Designing a minibinder for a putative Piroplasmida N-acetyltransferase

A phenylalanine on a helix, with a tyrosine, a leucine and a lysine close by, marks this site on a putative N-acetyltransferase from Piroplasmida. All structures and binding changes described here are computed predictions, not experimental observations.

The target sequence is MIYSRRANIYDLVSLSDCNLVNVIENYQMKYYFYHLLSWPHLTNITTNNRGRVCGYSMSKLEEDKNKSGHVTAVGVLRSFRNLGIATKVIKQTHNAMNKVYDCDCTYLYVRVTNWAAYSLYKYLGYFVDEVSKEYFHDKEDAYSMKLIFKNNL

The starting binder, 94 residues long, is QEEKRRERYERKMQVMAQVMDKFMDRLAKKIDKFEKGKSTEERRRIVRKIFKKLDKHFDKFMEYVKTNGNPDTLIASAEKLLKEMNDVLDEFDQ

The binder's first two helices lie across that phenylalanine, the target's Phe33, and its neighbours. Each trial makes mutations in the reference, meaning the best binder so far, and is judged against it.

1. What happens with Arg43Tyr and Arg48Lys? Binder Arg43 hydrogen-bonds to the backbone of target Leu37 and rests against Pro40, while Arg48 forms a salt bridge with target Glu63. The variant ranks far lower than the reference, and its position on the target is uncertain. Tyrosine probably cannot reproduce arginine's backbone bond, though the shorter lysine may also contribute.

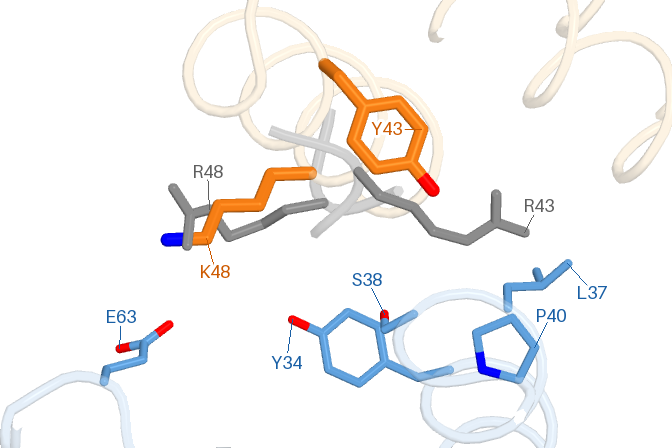
Arg43Tyr and Arg48Lys laid onto the reference pose, with old side chains gray, new ones orange and target Tyr34, Leu37, Ser38, Pro40 and Glu63 blue. Only one of the repeated predictions is pictured each time, with dashes for its possible hydrogen bonds; only those that persist from model to model count as bonds in the text.

2. How do Met20Tyr and Phe51Tyr fare? Binder Met20 only grazes target Ile9 and Phe33, whereas Phe51 sits against target Phe33, Tyr34 and Leu37. The pair is predicted to bind much worse, and no reliable arrangement emerges. Both mutations bring a hydroxyl toward a largely nonpolar surface, where burying it without a partner could be costly.

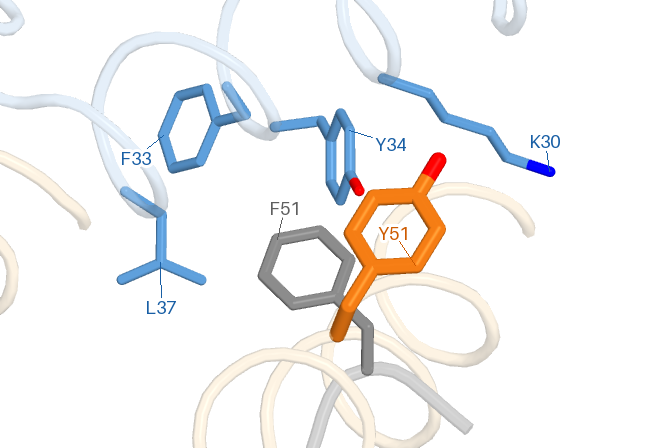
Phe51Tyr beside target Lys30, Phe33, Tyr34 and Leu37.

3. What comes of lengthening two side chains with Val47Leu and Asp59Glu? Binder Val47 contacts target Tyr34 and Leu37, and Asp59 pairs with target Lys30. This design scores far below the reference and cannot be placed with confidence. Each mutation preserves its residue's chemical character, so shape or reach may matter at one or both positions.

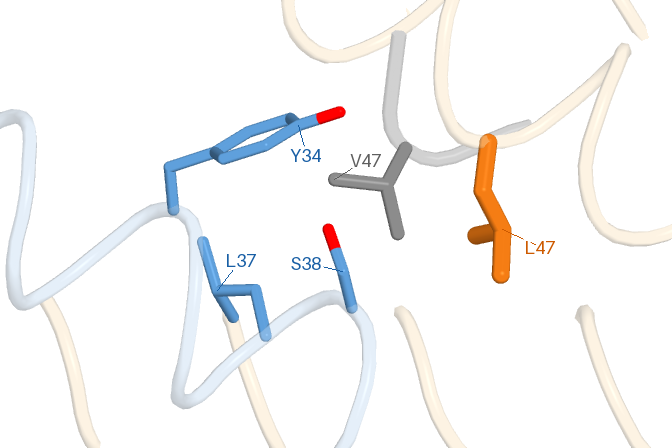
Val47Leu with target Tyr34, Leu37 and Ser38.

4. Where do Asp21Glu and Leu27Asn lead? On the binder's first helix, Asp21 lies against target Ile9 and Tyr10, and Leu27 against target Leu37. The variant comes out far behind in the prediction. Its contacts are unresolved, but asparagine is polar and less helix-friendly than leucine, which is one plausible cause.

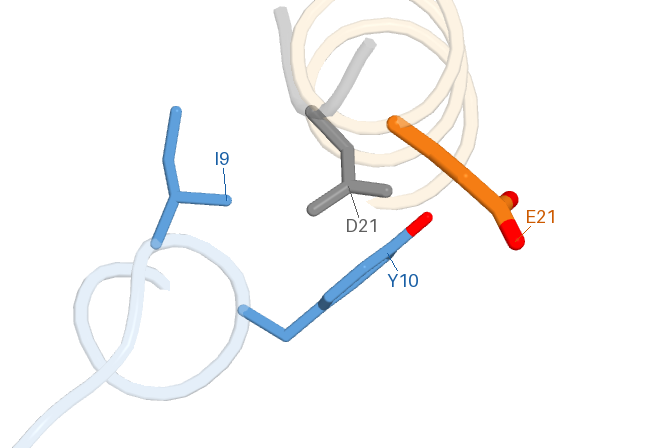
Asp21Glu laid onto the reference pose near target Ile9 and Tyr10.

5. What is the effect of Tyr9His, Arg48Leu and Asp59Glu? Binder Tyr9 brushes target Ser16, while Arg48 and Asp59 form salt bridges with target Glu63 and Lys30. Together the mutations are expected to reduce affinity. His9 has no steady partner, and Leu48 and Glu59 merely skim target Tyr34 and Tyr27, respectively. Losing the salt bridges probably outweighs a new contact between binder Met62 and target Asn26.

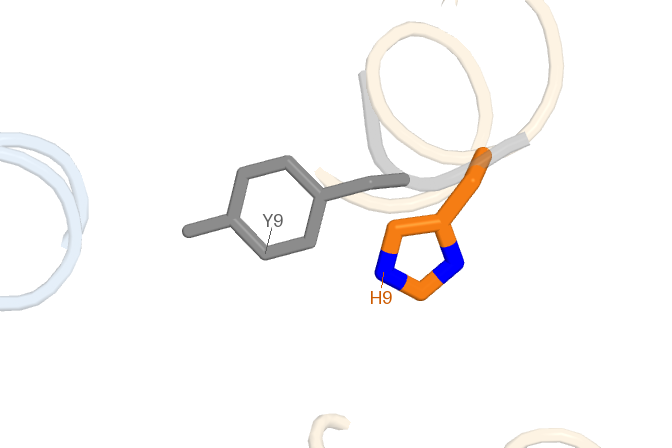
Tyr9His, with the old binder laid onto the new pose and no target residue near enough to draw.

6. How does the binder respond to Ala17Gln, Leu27Ile and Arg48Lys? Ala17 meets target Tyr10, Leu27 meets target Leu37, and Arg48 pairs with target Glu63. The result ranks lower than the reference, with no dependable pose to inspect. Glutamine might crowd the space that alanine occupies, but its effect cannot be separated from those of the other mutations.

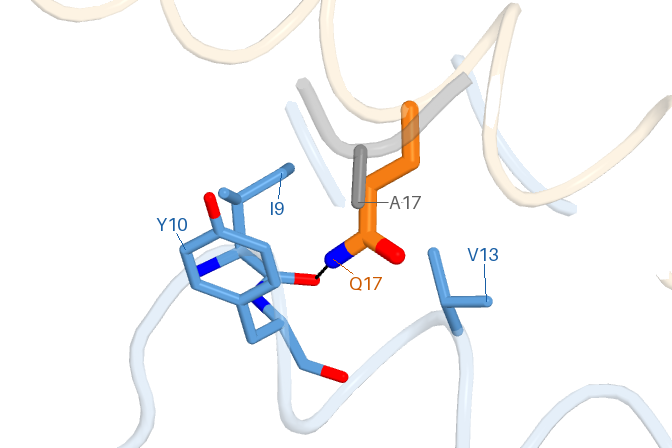
Ala17Gln alongside target Ile9, Tyr10 and Val13.

7. What do Arg44Val and Met62Phe do? Binder Arg44 leans on target Trp39 and forms a salt bridge with Glu63, while Met62 touches target Met29. This design is predicted to bind better and becomes the reference. Val44 keeps the Trp39 contact without the bridge, Phe62 spans target Met29, Lys30 and Phe33, and binder Arg48 gains a hydrogen bond to target Tyr34. Broader packing by the aromatic ring is a likely benefit, though neither mutation is tested alone.

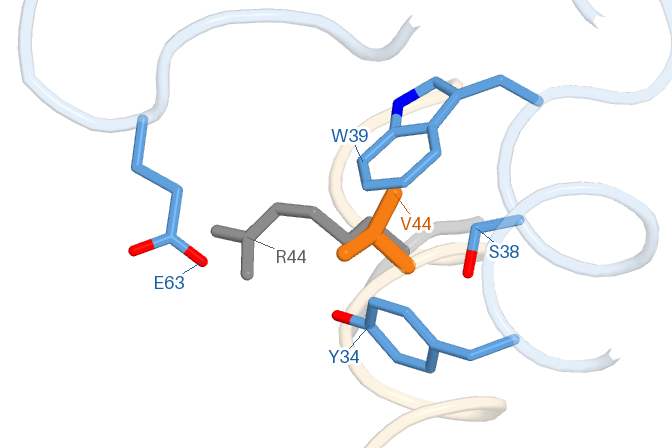
Arg44Val among target Tyr34, Ser38, Trp39 and Glu63.

8. What follows from Met24Leu and Arg45Gln? Binder Met24 reaches target Ile9, Phe33 and Leu37, and Arg45 has no lasting contact with the target. The variant scores below the reference. Leu24 retains Ile9 and Phe33 but loses Leu37, and Gln45 stays out of contact. The lost packing may matter in this setting, or removing the charge at 45 may act indirectly.

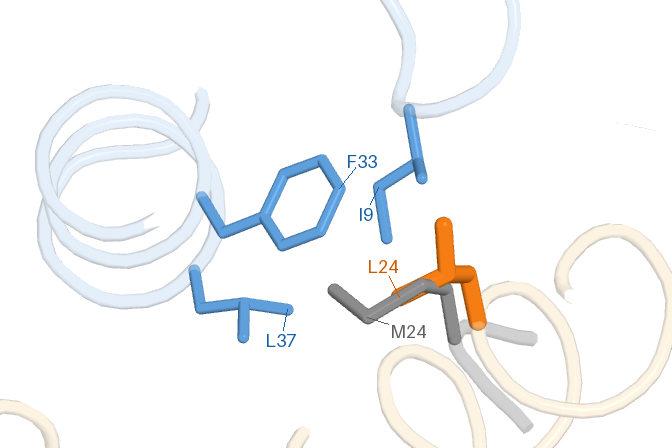
Met24Leu facing target Ile9, Phe33 and Leu37.

9. How does a design with Tyr9Met and Arg43Thr compare? Binder Tyr9 lightly touches target Ser16, and Arg43 engages the target's Leu37 backbone and Pro40. The design ranks far lower, and its placement is unreliable. Threonine is probably too short to make the backbone bond, an inference that fits the outcome with tyrosine at 43 in trial 1.

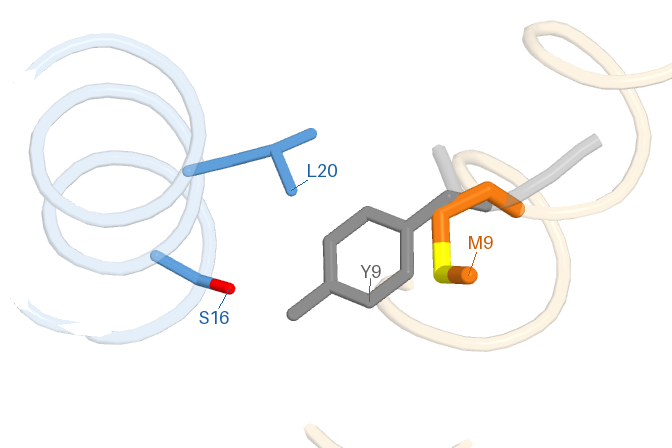
Tyr9Met laid onto the reference pose near target Ser16 and Leu20.

10. What about Ile31Tyr with Phe62Leu? Binder Ile31 rests on target Leu37, and Phe62 covers target Met29, Lys30 and Phe33. The mutations are expected to reduce affinity sharply. No clear binding geometry is found, but leucine may cover less of the patch than the ring does, and tyrosine may be too bulky at 31.

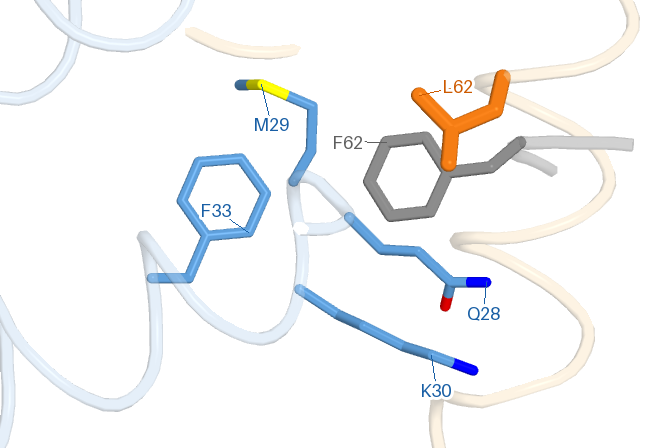
Phe62Leu next to target Gln28, Met29, Lys30 and Phe33.

11. What changes with Thr40Val and Phe58Gln? Binder Thr40 contacts target Tyr101, and Phe58 lies over target Lys30 and Phe33. In the prediction this pair comes out far behind, without a trustworthy pose. A polar amide is probably a poor substitute for a ring against Phe33 and the hydrocarbon stretch of Lys30, although losing threonine's hydroxyl could also count.

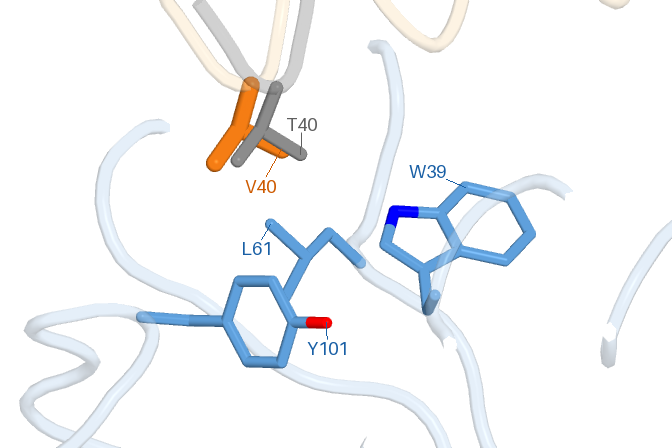
Thr40Val with target Trp39, Leu61 and Tyr101.

12. How do Glu10Asn, Met24Thr and Phe58Gln act together? Binder Glu10 sits near the like-charged target Asp17, Met24 touches target Ile9, Phe33 and Leu37, and Phe58 meets target Lys30 and Phe33. The combination scores far below the reference, and its contacts cannot be assigned. Any relief of charge repulsion is apparently outweighed. Phe58Gln, shared with trial 11, is a suspect, but is isolated in neither.

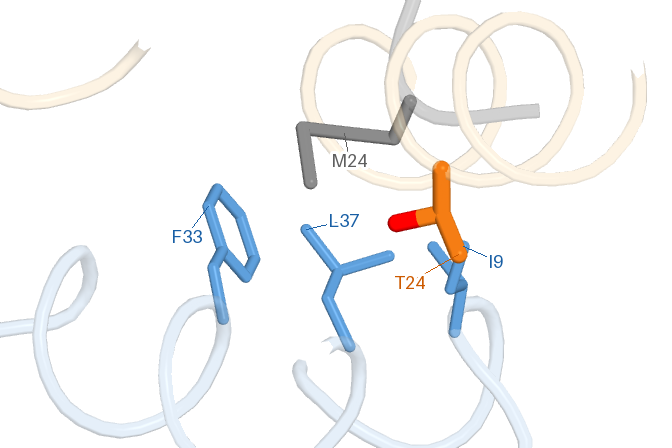
Met24Thr laid onto the reference pose beside target Ile9, Phe33 and Leu37.

13. What results from Val47Ile, Asp55Glu and Phe62His? Binder Val47 nestles against target Tyr34 and Leu37, Asp55 pairs with target Lys30, and Phe62 spans target Met29, Lys30 and Phe33. The variant is predicted to bind far worse and has no convincing placement. As in trial 3, extra bulk at 47 accompanies a longer acid near Lys30. Either could disturb the fit, as could the more polar ring at 62.

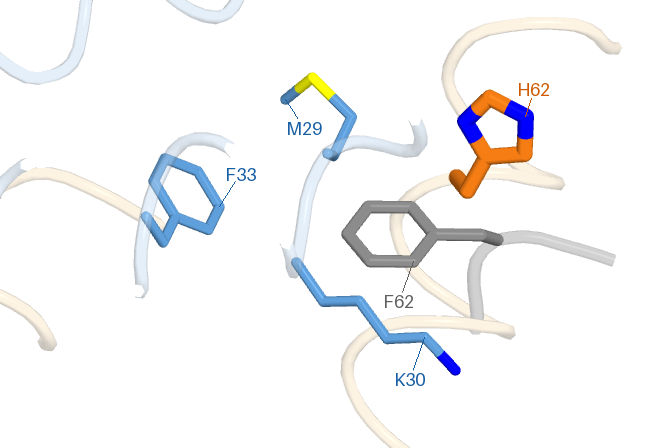
Phe62His beside target Met29, Lys30 and Phe33.

14. Where do Tyr9Lys, Met16Leu and Met24Glu leave the design? Binder Tyr9 grazes target Ser16, Met16 contacts target Met29, and Met24 lies against target Ile9, Phe33 and Leu37. The variant comes out ahead in the prediction and becomes the reference. Lys9 forms a salt bridge with target Asp17 and, like Leu16, rests on target Val13, while binder Glu10 is no longer close to Asp17.

Glu24 only brushes target Leu37, and binder Leu27 and Ile31 lose their hold on it. Meanwhile, binder Met20 settles onto target Ile9 and Phe33, and binder Met13 onto target Tyr10. Better charge matching and this shifted packing plausibly make up for the losses, so Glu24 may simply be tolerated.

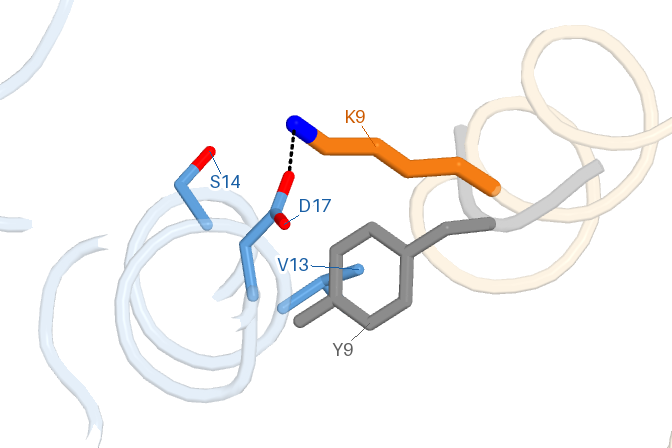
Tyr9Lys near target Val13, Ser14 and Asp17, with the old binder laid onto the new pose.

15. What do Gln14Lys and Ile50Leu bring? Binder Gln14 makes glancing contact with target Tyr10, and Ile50 has no steady target partner. The design ranks lower than the reference. Neither new side chain engages the target. Elsewhere, binder Glu24 gains packing and a backbone hydrogen bond at target Ile9, and binder Leu27 reaches target Phe33. However, binder Phe23 loses target Leu37, and binder Phe62 and Met85 lose Phe33. Contacts at the mutated positions do not explain the result, which may reflect this wider shift.

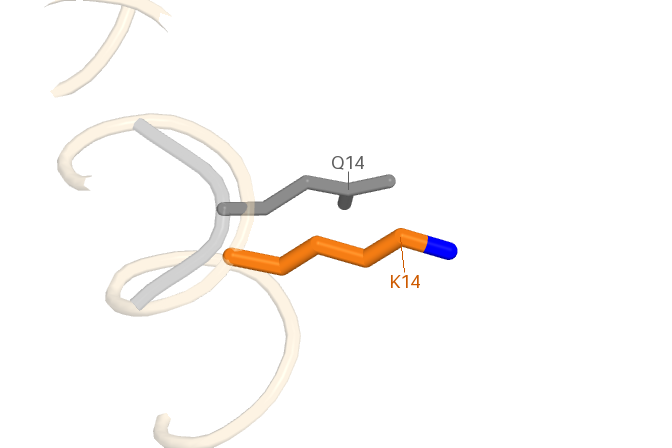
Gln14Lys, with the old binder laid onto the new pose and no target residue within drawing range.

16. How do Gln1Met, Arg48Lys and Phe51Met turn out? Binder Gln1 has no stable target contact, Arg48 pairs with target Glu63, and Phe51 fits among target Lys30, Phe33, Tyr34 and Leu37. This variant is predicted to bind worse. Met1 remains unengaged, and Lys48 keeps the salt bridge while touching Tyr34. Met51 holds Lys30 and Phe33 but gives up Tyr34 and Leu37, suggesting that a flexible chain fills this space less well than the phenyl ring.

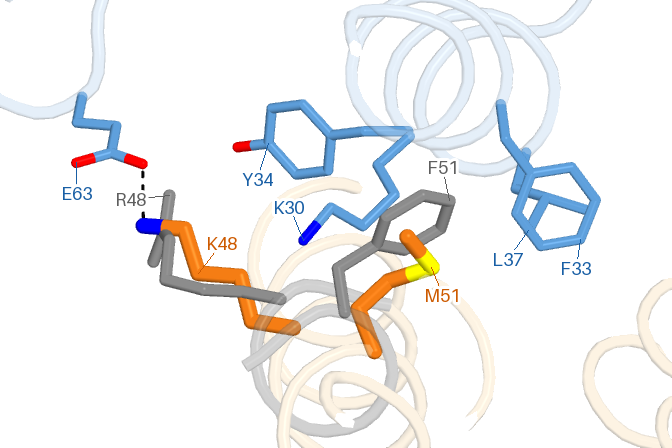
Phe51Met and Arg48Lys with target Lys30, Phe33, Tyr34, Leu37 and Glu63.

The best design overall is that of trial 14, which adds Tyr9Lys, Met16Leu and Met24Glu to the earlier Arg44Val and Met62Phe. It ranks far higher than the starting binder, and its interface is predicted with confidence.

Its sequence is QEEKRRERKERKMQVLAQVMDKFEDRLAKKIDKFEKGKSTEERVRIVRKIFKKLDKHFDKFFEYVKTNGNPDTLIASAEKLLKEMNDVLDEFDQ

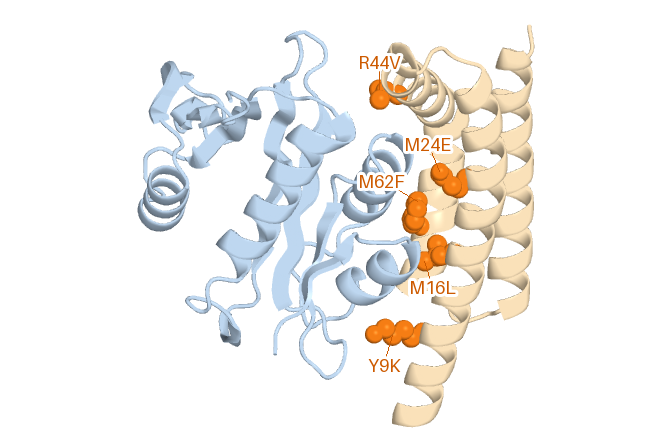
The whole final complex, with the target pale blue, the binder pale orange and side chains that differ from the start as orange spheres.

What, then, does this target want from a binder? The predictions favor nonpolar cover over target Met29, Lys30, Phe33, Tyr34 and Leu37. The binder's second helix supplies phenylalanines at 51, 58 and 62 and a compact valine at 47, supported by Met20, Phe23 and Met85 from the other helices. Binder Met13, Leu16 and the small Ala17 cover the patch at target Tyr10 and Val13, while binder Thr40 and Val44 meet target Tyr101 and Trp39.

Around this core, the predictions favor complementary charges: binder Lys9 for target Asp17, Arg48 for target Glu63, and Asp55 and Asp59 for target Lys30. Binder Arg43 hydrogen-bonds to the target's Leu37 backbone, and the binder's own Glu63 to target Asn26.

The predictions argue against replacing Arg43 or Arg48, enlarging Val47, lengthening the aspartates, or trading the core phenylalanines for polar or nonaromatic side chains. Because every trial combines mutations, these preferences are inferences from the overall pattern.